Student: The target is cytidine deaminase from Halorubellus, possibly just one domain of it: MDDEELIEAARDVQSEAYVPYSEYRVGAALETADGEVYVGCNLENANYSNSLHAEEVAVAEALKDGHREFAVVAVSSGNRDAVTPCGMCRQTLAEFCDEDFRVLCDAGEDGIREHRLGDLLPETIGPETLGK

The starting antibody Fv, numbered sequentially along each chain, is: VH: EVQLVESGGGLVQPGRSLRLSCAASGFTFSKYNMHWVRQVPGKGLEWVSGITVIENKTGYVKSVKGRFTISRDNAKNSLYLQMNSLRAEDTALYYCVKVNLDPPSPGLFDSWGQGTLVTVSS VL: DIQMTQSPSTLSASVGDRVTITCRASQSISDYLAWYQQKPGKAPKFLIYKARNLDRGTPSRFSGSGDGTEFSLTISSLQPDDFATYYCLEYYDLIRTFGQGTKVEIK

Backbone model:
């Protein structure tokens, strides 16, 4: 799936988000190393610090099907404001992905803003950091 | 019964400021996102601003961004709109509105105040 | 910000007529579109949520359709109580956008 198609998948799934408190929809599309795509959207509760994030939902869907290697993730908000994964989502991605993992962020008419995971978390706390 | 009562409107000169207030009752104010909507007499509705219950996230229509500030005081069950650098085109009836949380229609404006009139004129 | 284009601006009709009002969004809003009715001197009242679902108390002569970017409100047989101004509202995220409004007038 090309980068624009991944962004569209992230845009499409965000409409299913449950965000009555923040009113800020986020969708994610995660491509596995063998080309499968898994999507997720955010899910809030009244204690928003325990809300589930789109990226982590997408990772969980892929894990459920036995995937452990990922190629790229696309993230889109309803504002198309080039939102990047939050700190918790970056740490979750770092459990499975190396520094060169591609993160695509939807900037709407400004296109796709691409990051390497390593640039988003220069000092990542991961398995090798914790002596695992 | 949900009640929303706006106040603070009036006649002001361009470039001046006004602060609108909305007193809320009949629901747990701190649970609900709140918005301001305005209407020029004889014209259409325009969304102005909203504020969420989470992390004080706010939004503004482009024409007021940087000039207007929405805020809330949950202890006083009150919503506010600080309007600075007022322009003639800000003349309108300003409504305080409550966002529904309950199924099946979360996200809609389910309760409106009577409105408070702001007139910006020389 | 999402732009909403509503048409027509004014619609002259008689009791019993079928009328249709349309709204177009500048980007997909899925089905997060509502229809509001407003009578002179009154606050708006919502009629339809999620593009197609009637609010409790909305007469069955009202119907909504659409998904994505193209939406419509239909009144199958116009009644005297239906002469009012109608607005679409997109409510996808925190920022909201109303359509320009359609005044339905007696012919």
């Amino acid at each position: 799936m090309d980068d624009e198609e991944l962004i569209e998948a992230a845009r499409d799934v965000q409409s299913e988000a449950y965000v009555p408190y923040s009113e800020y929809r986020v969708g994610a599309a995660l491509e596995t190393a063998d080309g499968e795509v898994y999507v997720g959207c955010n899910l809030e509760n009244a204690n928003y610090s325990n809300s589930l994030h789109a990226e982590e939902v997408a990772v969980a869907e892929a894990l459920k099907d036995g995937h452990r290697e990922f190629a790229v993730v696309a993230v889109s908000s309803g504002n198309r404001d080039a939102v990047t994964p939050c700190g918790m989502c970056r740490q979750t991605l770092a459990e499975f992905c190396d520094e060169d993992f591609r993160v695509l962020c939807d900037a709407g008419e400004d296109g796709i803003r691409e990051h390497r995971l390593g640039d988003l978390l220069p000092e990542t706390i991961g398995p090798e950091t914790l002596g695992k | 019964e949900v009640q929303l009562v706006e106040s603070g409107g009036g006649l002001v000169q361009p470039g001046r400021s006004l602060r609108l207030s909305c007193a809320a009752s009949g629901f747990t104010f701190s649970k609900y996102n709140m918005h301001w909507v305005r209407q020029v007499p004889g014209k259409g509705l325009e969304w102005v601003s909203g504020i969420t219950v989470i992390e004080n996230k706010t939004g503004y229509v482009k024409s007021v961004k940087g000039r207007f500030t929405i805020s809330r005081d949950n202890a006083k069950n009150s919503l506010y709109l600080q309007m600075n650098s007022l322009r003639a085109e800000d003349t309108a009836l300003y409504y305080c509105v409550k966002v529904n949380l309950d199924p099946p229609s979360p996200g809609l404006f389910d309760s409106w105040g009577q409105g408070t009139l702001v007139t910006v004129s020389s | 910000d999402i732009q909403m284009t509503q048409s027509p601006s004014t619609l002259s009709a008689s009791v019993g007529d079928r009328v249709t009002i349309t709204c177009r969004a500048s980007q997909s809003i899925s089905d997060y579109l509502a229809w509001y009715q407003q009578k002179p001197g009154k606050a708006p009242k919502f009629l339809i949520y999620k593009a197609r679902n009637l609010d409790r108390g909305t007469p069955s002569r009202f119907s909504g359709s659409g998904d994505g970017t193209e939406f419509s409100l239909t009144i199958s047989s116009l009644q005297p109580d239906d002469f009012a101004t109608y607005y679409c509202l997109e409510y996808y995220d925190l920022i909201r956008t109303f359509g320009q409004g359609t005044k339905v007038e007696i012919k």

Where does it sit?

Tutor: On a helical stretch around target S15, the loop containing P20 through R25, and neighboring loops at Y48 and G78. All structures and outcomes here are computed, with no measured affinities behind them.

Student: What happens with heavy-chain V53R plus light-chain D93N and L94F?

Tutor: Predicted affinity falls. Light-chain N93 trades a salt bridge with target R25 for a hydrogen bond to G78's backbone, while F94 keeps leucine's contacts. Heavy-chain R53 reaches target A46, but its neighbors lose their packing on S22. Either loss could matter.

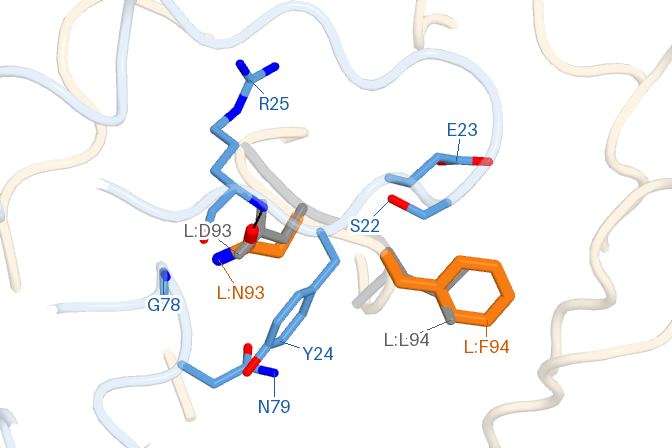
Light-chain D93N and L94F near target E23, R25 and G78, with old side chains gray, new ones orange and target residues blue. These views use one predicted model apiece and draw its polar contacts as dashes; the text goes by what most predictions agree on, which may be fewer bonds.

Student: And heavy-chain L101V with S105I, both in CDR-H3?

Tutor: This mutant outperforms the start in silico and becomes the running best. The smaller valine packs against target Y21 instead of P20, and position 105 makes no lasting contact either way. The contacts don't really explain the gain.

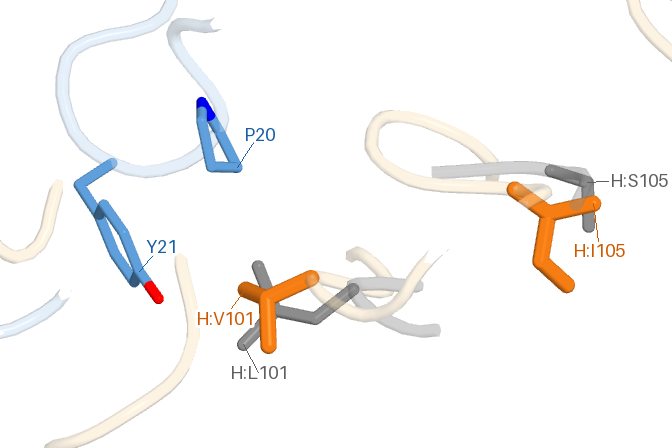
Heavy-chain L101V and S105I with target P20 and Y21.

Student: From there, heavy-chain P103Q with light-chain Y92S?

Tutor: Predicted affinity falls sharply, and no reliable pose emerges. Light-chain Y92, in CDR-L3, normally lies against target Q14, S15 and R25, hydrogen-bonding as well. Serine probably cannot fill that space, though replacing the proline, which only grazes target Y18, may also loosen CDR-H3.

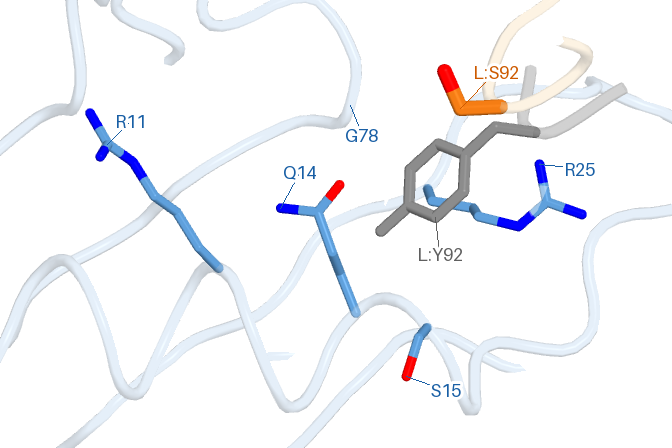
Light-chain Y92S with target Q14, S15 and R25.

Student: Heavy-chain V53E, V99I and V101E?

Tutor: The mutant underperforms badly in silico, with its placement uncertain. Heavy-chain V53 and V101 both rest on target Y21, and V99 brushes E23. Glutamates plausibly suit neither that aromatic surface nor the nearby negative charge.

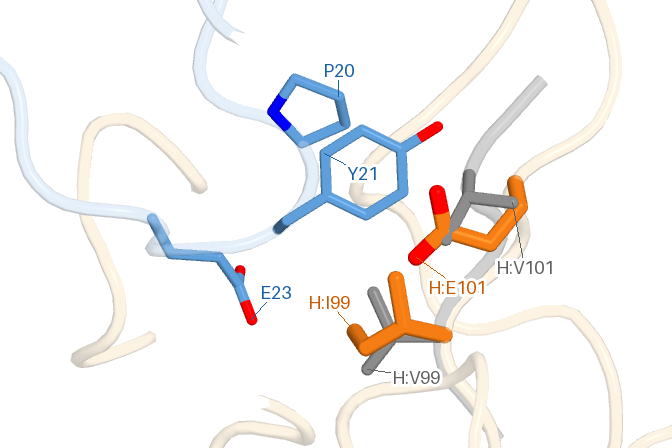
Heavy-chain V101E and V99I laid onto the earlier pose, near target P20, Y21 and E23.

Student: Heavy-chain I54T and P103S with light-chain Y32A?

Tutor: Predicted affinity falls steeply, leaving no trustworthy pose. Heavy-chain I54 in CDR-H2 covers target Y21, S22 and Y48, and light-chain Y32 in CDR-L1 covers S15 and R25. Shrinking both likely strips packing from each side of the site.

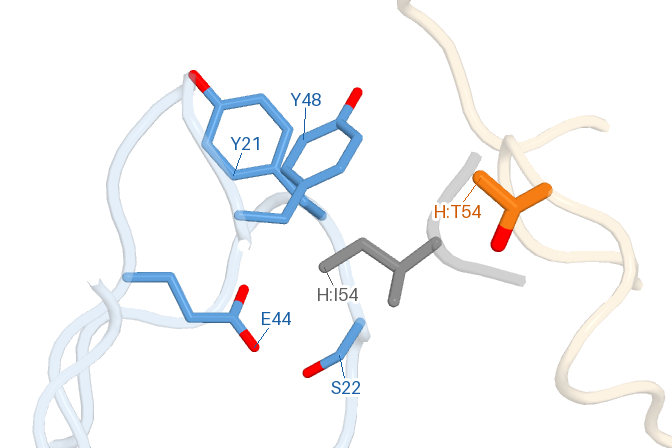
Heavy-chain I54T laid onto the earlier pose, near target Y21, S22 and Y48.

Student: Light-chain Y32L and D93E?

Tutor: They underperform the running best in silico. Leucine still packs on target S15 and R25 but cannot make tyrosine's hydrogen bonds. Glutamate keeps the charge yet loses the R25 salt bridge. New CDR-H3 contacts with target Y18 and P20 apparently don't compensate.

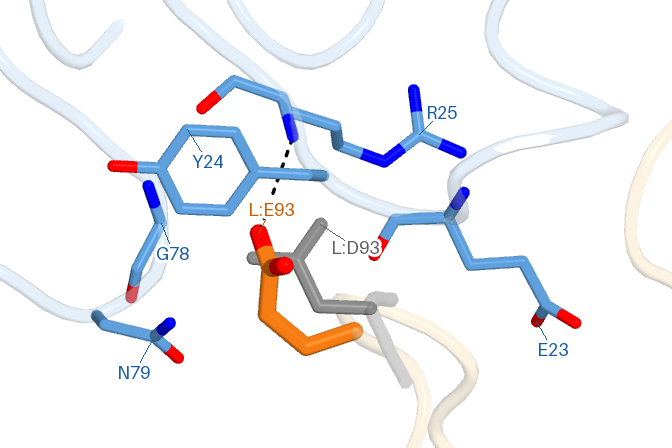
Light-chain D93E near target R25 and G78.

Student: Light-chain Y92T and R96P?

Tutor: Predicted affinity falls a long way, and the pose is unresolved. Threonine lacks tyrosine's reach, while proline cannot replace light-chain R96's salt bridge to target E23 and may distort CDR-L3.

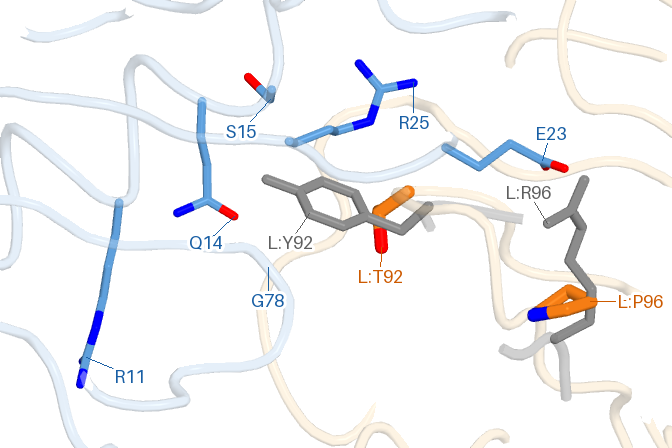
Light-chain Y92T and R96P laid onto the earlier pose, near target Q14, E23 and R25.

Student: Heavy-chain N33I and I54Q with light-chain Y92W?

Tutor: This one underperforms heavily in silico. The pose shifts, and isoleucine in CDR-H1 forfeits asparagine's hydrogen bonds to target E23 and the P20 and Y21 backbone. Heavy-chain Q54 merely grazes target S49. Tryptophan retains the packing but not the hydrogen bond to target Q14, so blame is hard to assign.

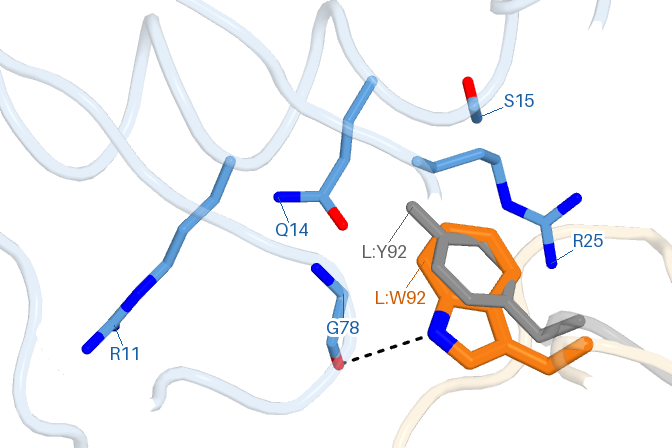
Light-chain Y92W with target Q14, S15, R25 and G78.

Student: Light-chain Y32L and Y92L?

Tutor: Predicted affinity is about level, so the running best stays. Light-chain L32 packs on target S15 and R25, while L92 touches G78 and keeps its backbone bond to R25. Both hydroxyls and light-chain D93's salt bridge are gone, perhaps offset by CDR-H3 gaining contacts with target Y18 and P20.

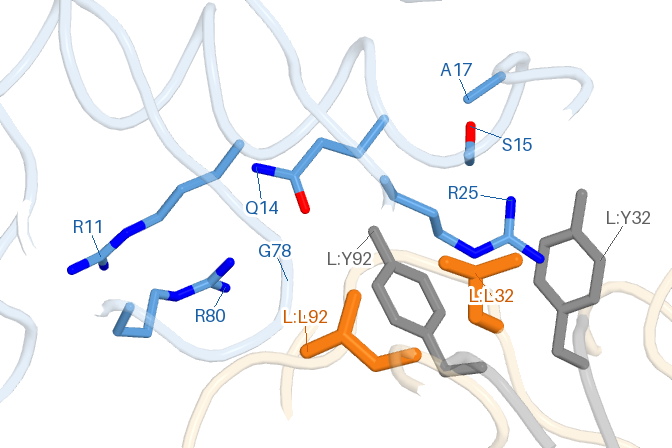
Light-chain Y92L and Y32L near target S15, R25 and G78.

Student: Heavy-chain T52E and V53L with light-chain Y92E?

Tutor: Predicted affinity falls drastically, with no dependable pose. Heavy-chain T52 and V53 ordinarily pack on target S22 and Y21. Glutamates at heavy-chain 52 and light-chain 92 may be costly to bury, especially against an acidic protein.

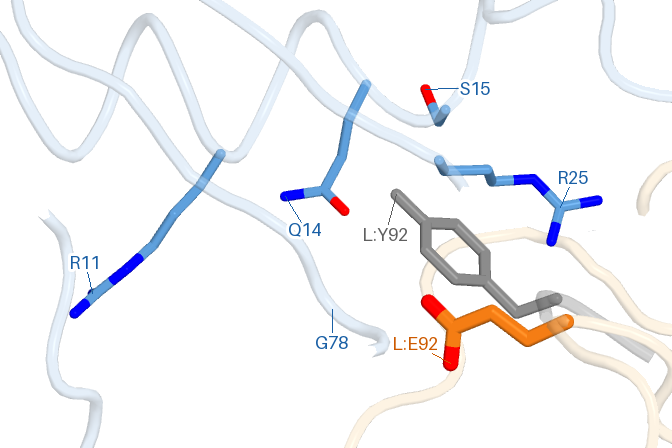
Light-chain Y92E near target Q14, S15 and R25.

Student: Light-chain S30I, Y32L and D93N?

Tutor: Predicted affinity rises greatly, making this the running best. Where serine only skimmed target S15, isoleucine packs along D12, Q14 and S15. Light-chain L32 retains its packing, and N93 exchanges target R25 for hydrogen bonds to N79 and G78's backbone. Heavy-chain V101 gains a backbone bond to target Y18. Since Y32L and D93N appeared before in mutants that brought no gain, S30I is a tempting explanation, but it is never isolated.

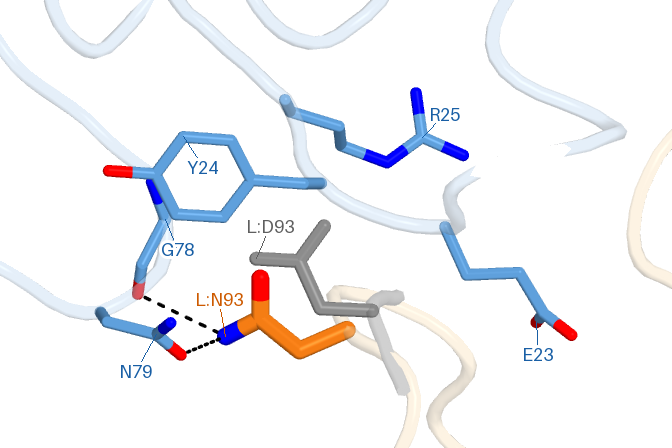
Light-chain D93N near target R25, G78 and N79.

Student: On that background, light-chain L32Y, Y92F and N93D?

Tutor: The mutant underperforms severely in silico and has no convincing pose. Phenylalanine lacks the hydroxyl for bonding to target Q14, and the reversions undo changes beside S15 and G78. Keeping light-chain I30 is evidently not enough.

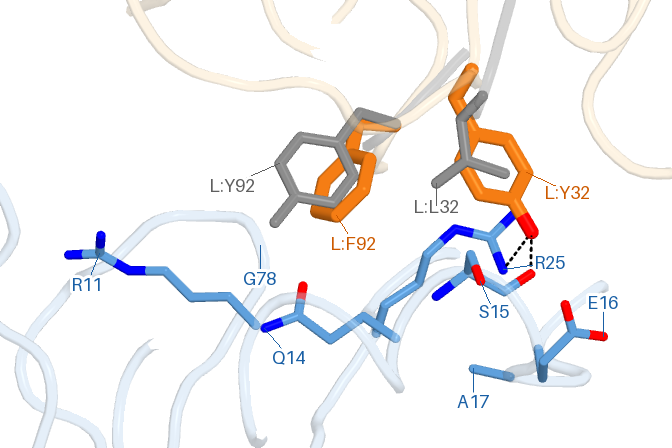
Light-chain Y92F and L32Y near target Q14, S15 and R25.

Student: Light-chain L32Y, Y91W and Y92D?

Tutor: Predicted affinity falls far. Light-chain Y32 packs as leucine did, W91 gains a backbone bond to target R25, and D92 leaves Q14 for a salt bridge with R80. Meanwhile light-chain I30 loses target D12 and S15, suggesting that the new bonds don't repay the lost helix packing.

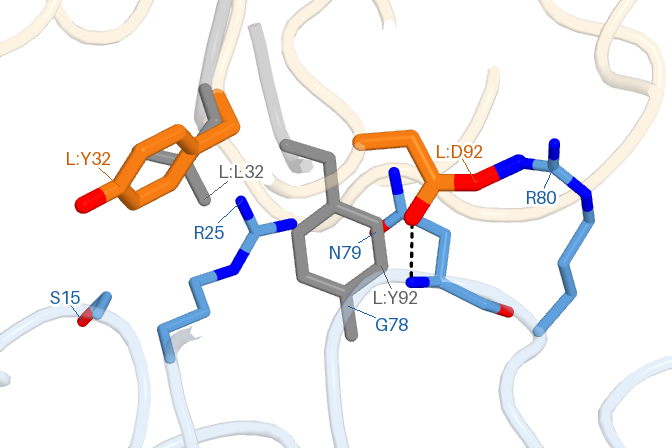
Light-chain Y92D and L32Y near target S15, R25 and R80, with the old binder laid onto the new pose.

Student: Heavy-chain N33Q, T52I and V99L?

Tutor: In silico, they underperform by a wide margin. Heavy-chain I52 and L99 keep their predecessors' contacts, but the longer Q33 misses target Y21's backbone, and H35 loses its hydrogen bond to target E23. Light-chain packing on target Q14 also goes. The polar network may need asparagine's exact length.

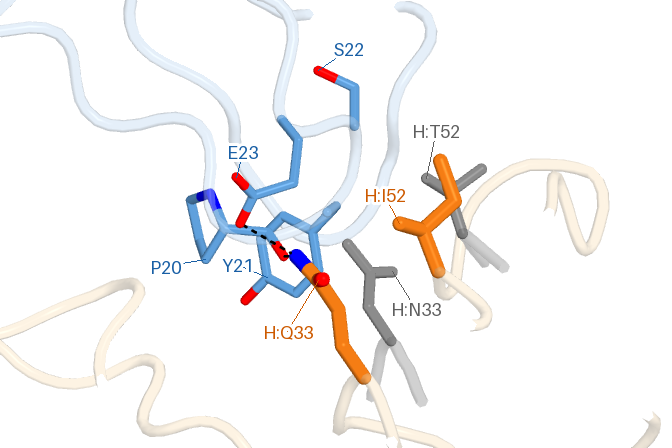
Heavy-chain N33Q and T52I with target P20, Y21, S22 and E23.

Student: Light-chain D31G and N93D?

Tutor: Predicted affinity falls markedly. Glycine gives up a hydrogen bond to target S15. Aspartate abandons target G78 and N79 without recovering the R25 salt bridge, and only brushes E23. Its charge seems to lack a partner here.

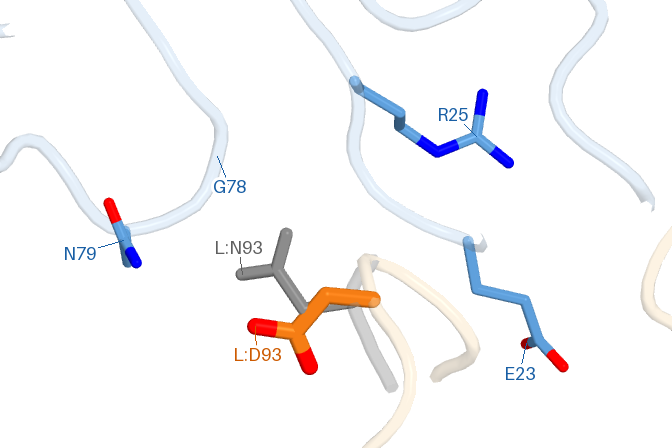
Light-chain N93D near target E23, R25, G78 and N79.

Student: Heavy-chain I54L and V101R with light-chain I30S?

Tutor: This mutant greatly underperforms in silico. Heavy-chain L54 and R101 keep the old contacts and add hydrogen bonds to target Y21, but N33 loses its hold there. Light-chain S30 scarcely reaches the target helix, which fits a role for isoleucine without proving it.

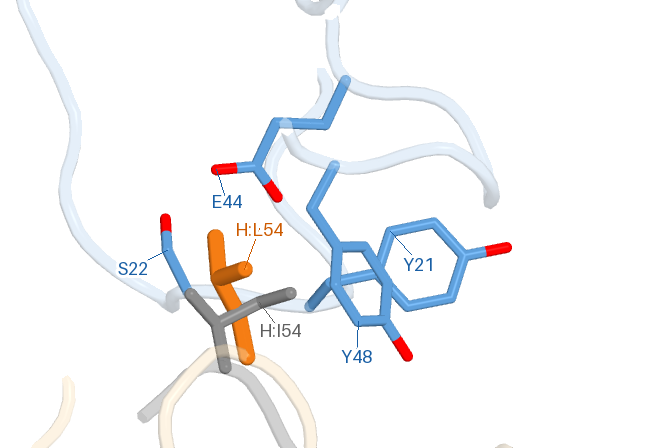
Heavy-chain I54L with target Y21, S22 and Y48.

Student: So which design is best overall?

Tutor: The one carrying heavy-chain L101V and S105I with light-chain S30I, Y32L and D93N. It far outperforms the start in silico, with a confidently predicted interface: VH: EVQLVESGGGLVQPGRSLRLSCAASGFTFSKYNMHWVRQVPGKGLEWVSGITVIENKTGYVKSVKGRFTISRDNAKNSLYLQMNSLRAEDTALYYCVKVNVDPPIPGLFDSWGQGTLVTVSS VL: DIQMTQSPSTLSASVGDRVTITCRASQSIIDLLAWYQQKPGKAPKFLIYKARNLDRGTPSRFSGSGDGTEFSLTISSLQPDDFATYYCLEYYNLIRTFGQGTKVEIK

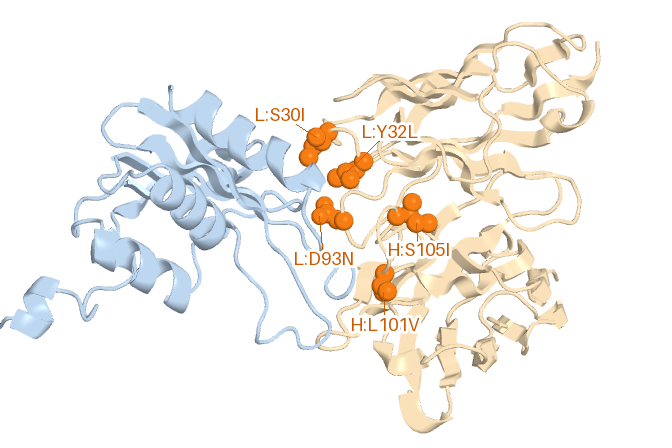
The final complex, with the target pale blue, the binder pale orange and side chains that differ from the start as orange spheres.

Student: What does this target want from a binder?

Tutor: The predictions favor hydrophobic cover on two patches: light-chain I30 and L32 along the target's D12 to S15 helix, and heavy-chain V53 and I54 on target Y21, with a compact V101 beside P20.

They also favor well-placed polar groups: heavy-chain N33 and H35 and light-chain R96 around target E23, light-chain D31 at target S15, and a neutral light-chain N93 at target G78 and N79. Light-chain 92 does best as tyrosine, though leucine is tolerated alongside L32.

They disfavor small or acidic residues at light-chain 92, glutamates around target Y21 and S22, and replacing heavy-chain N33. Because the edits come in groups, these preferences are inferences about combinations.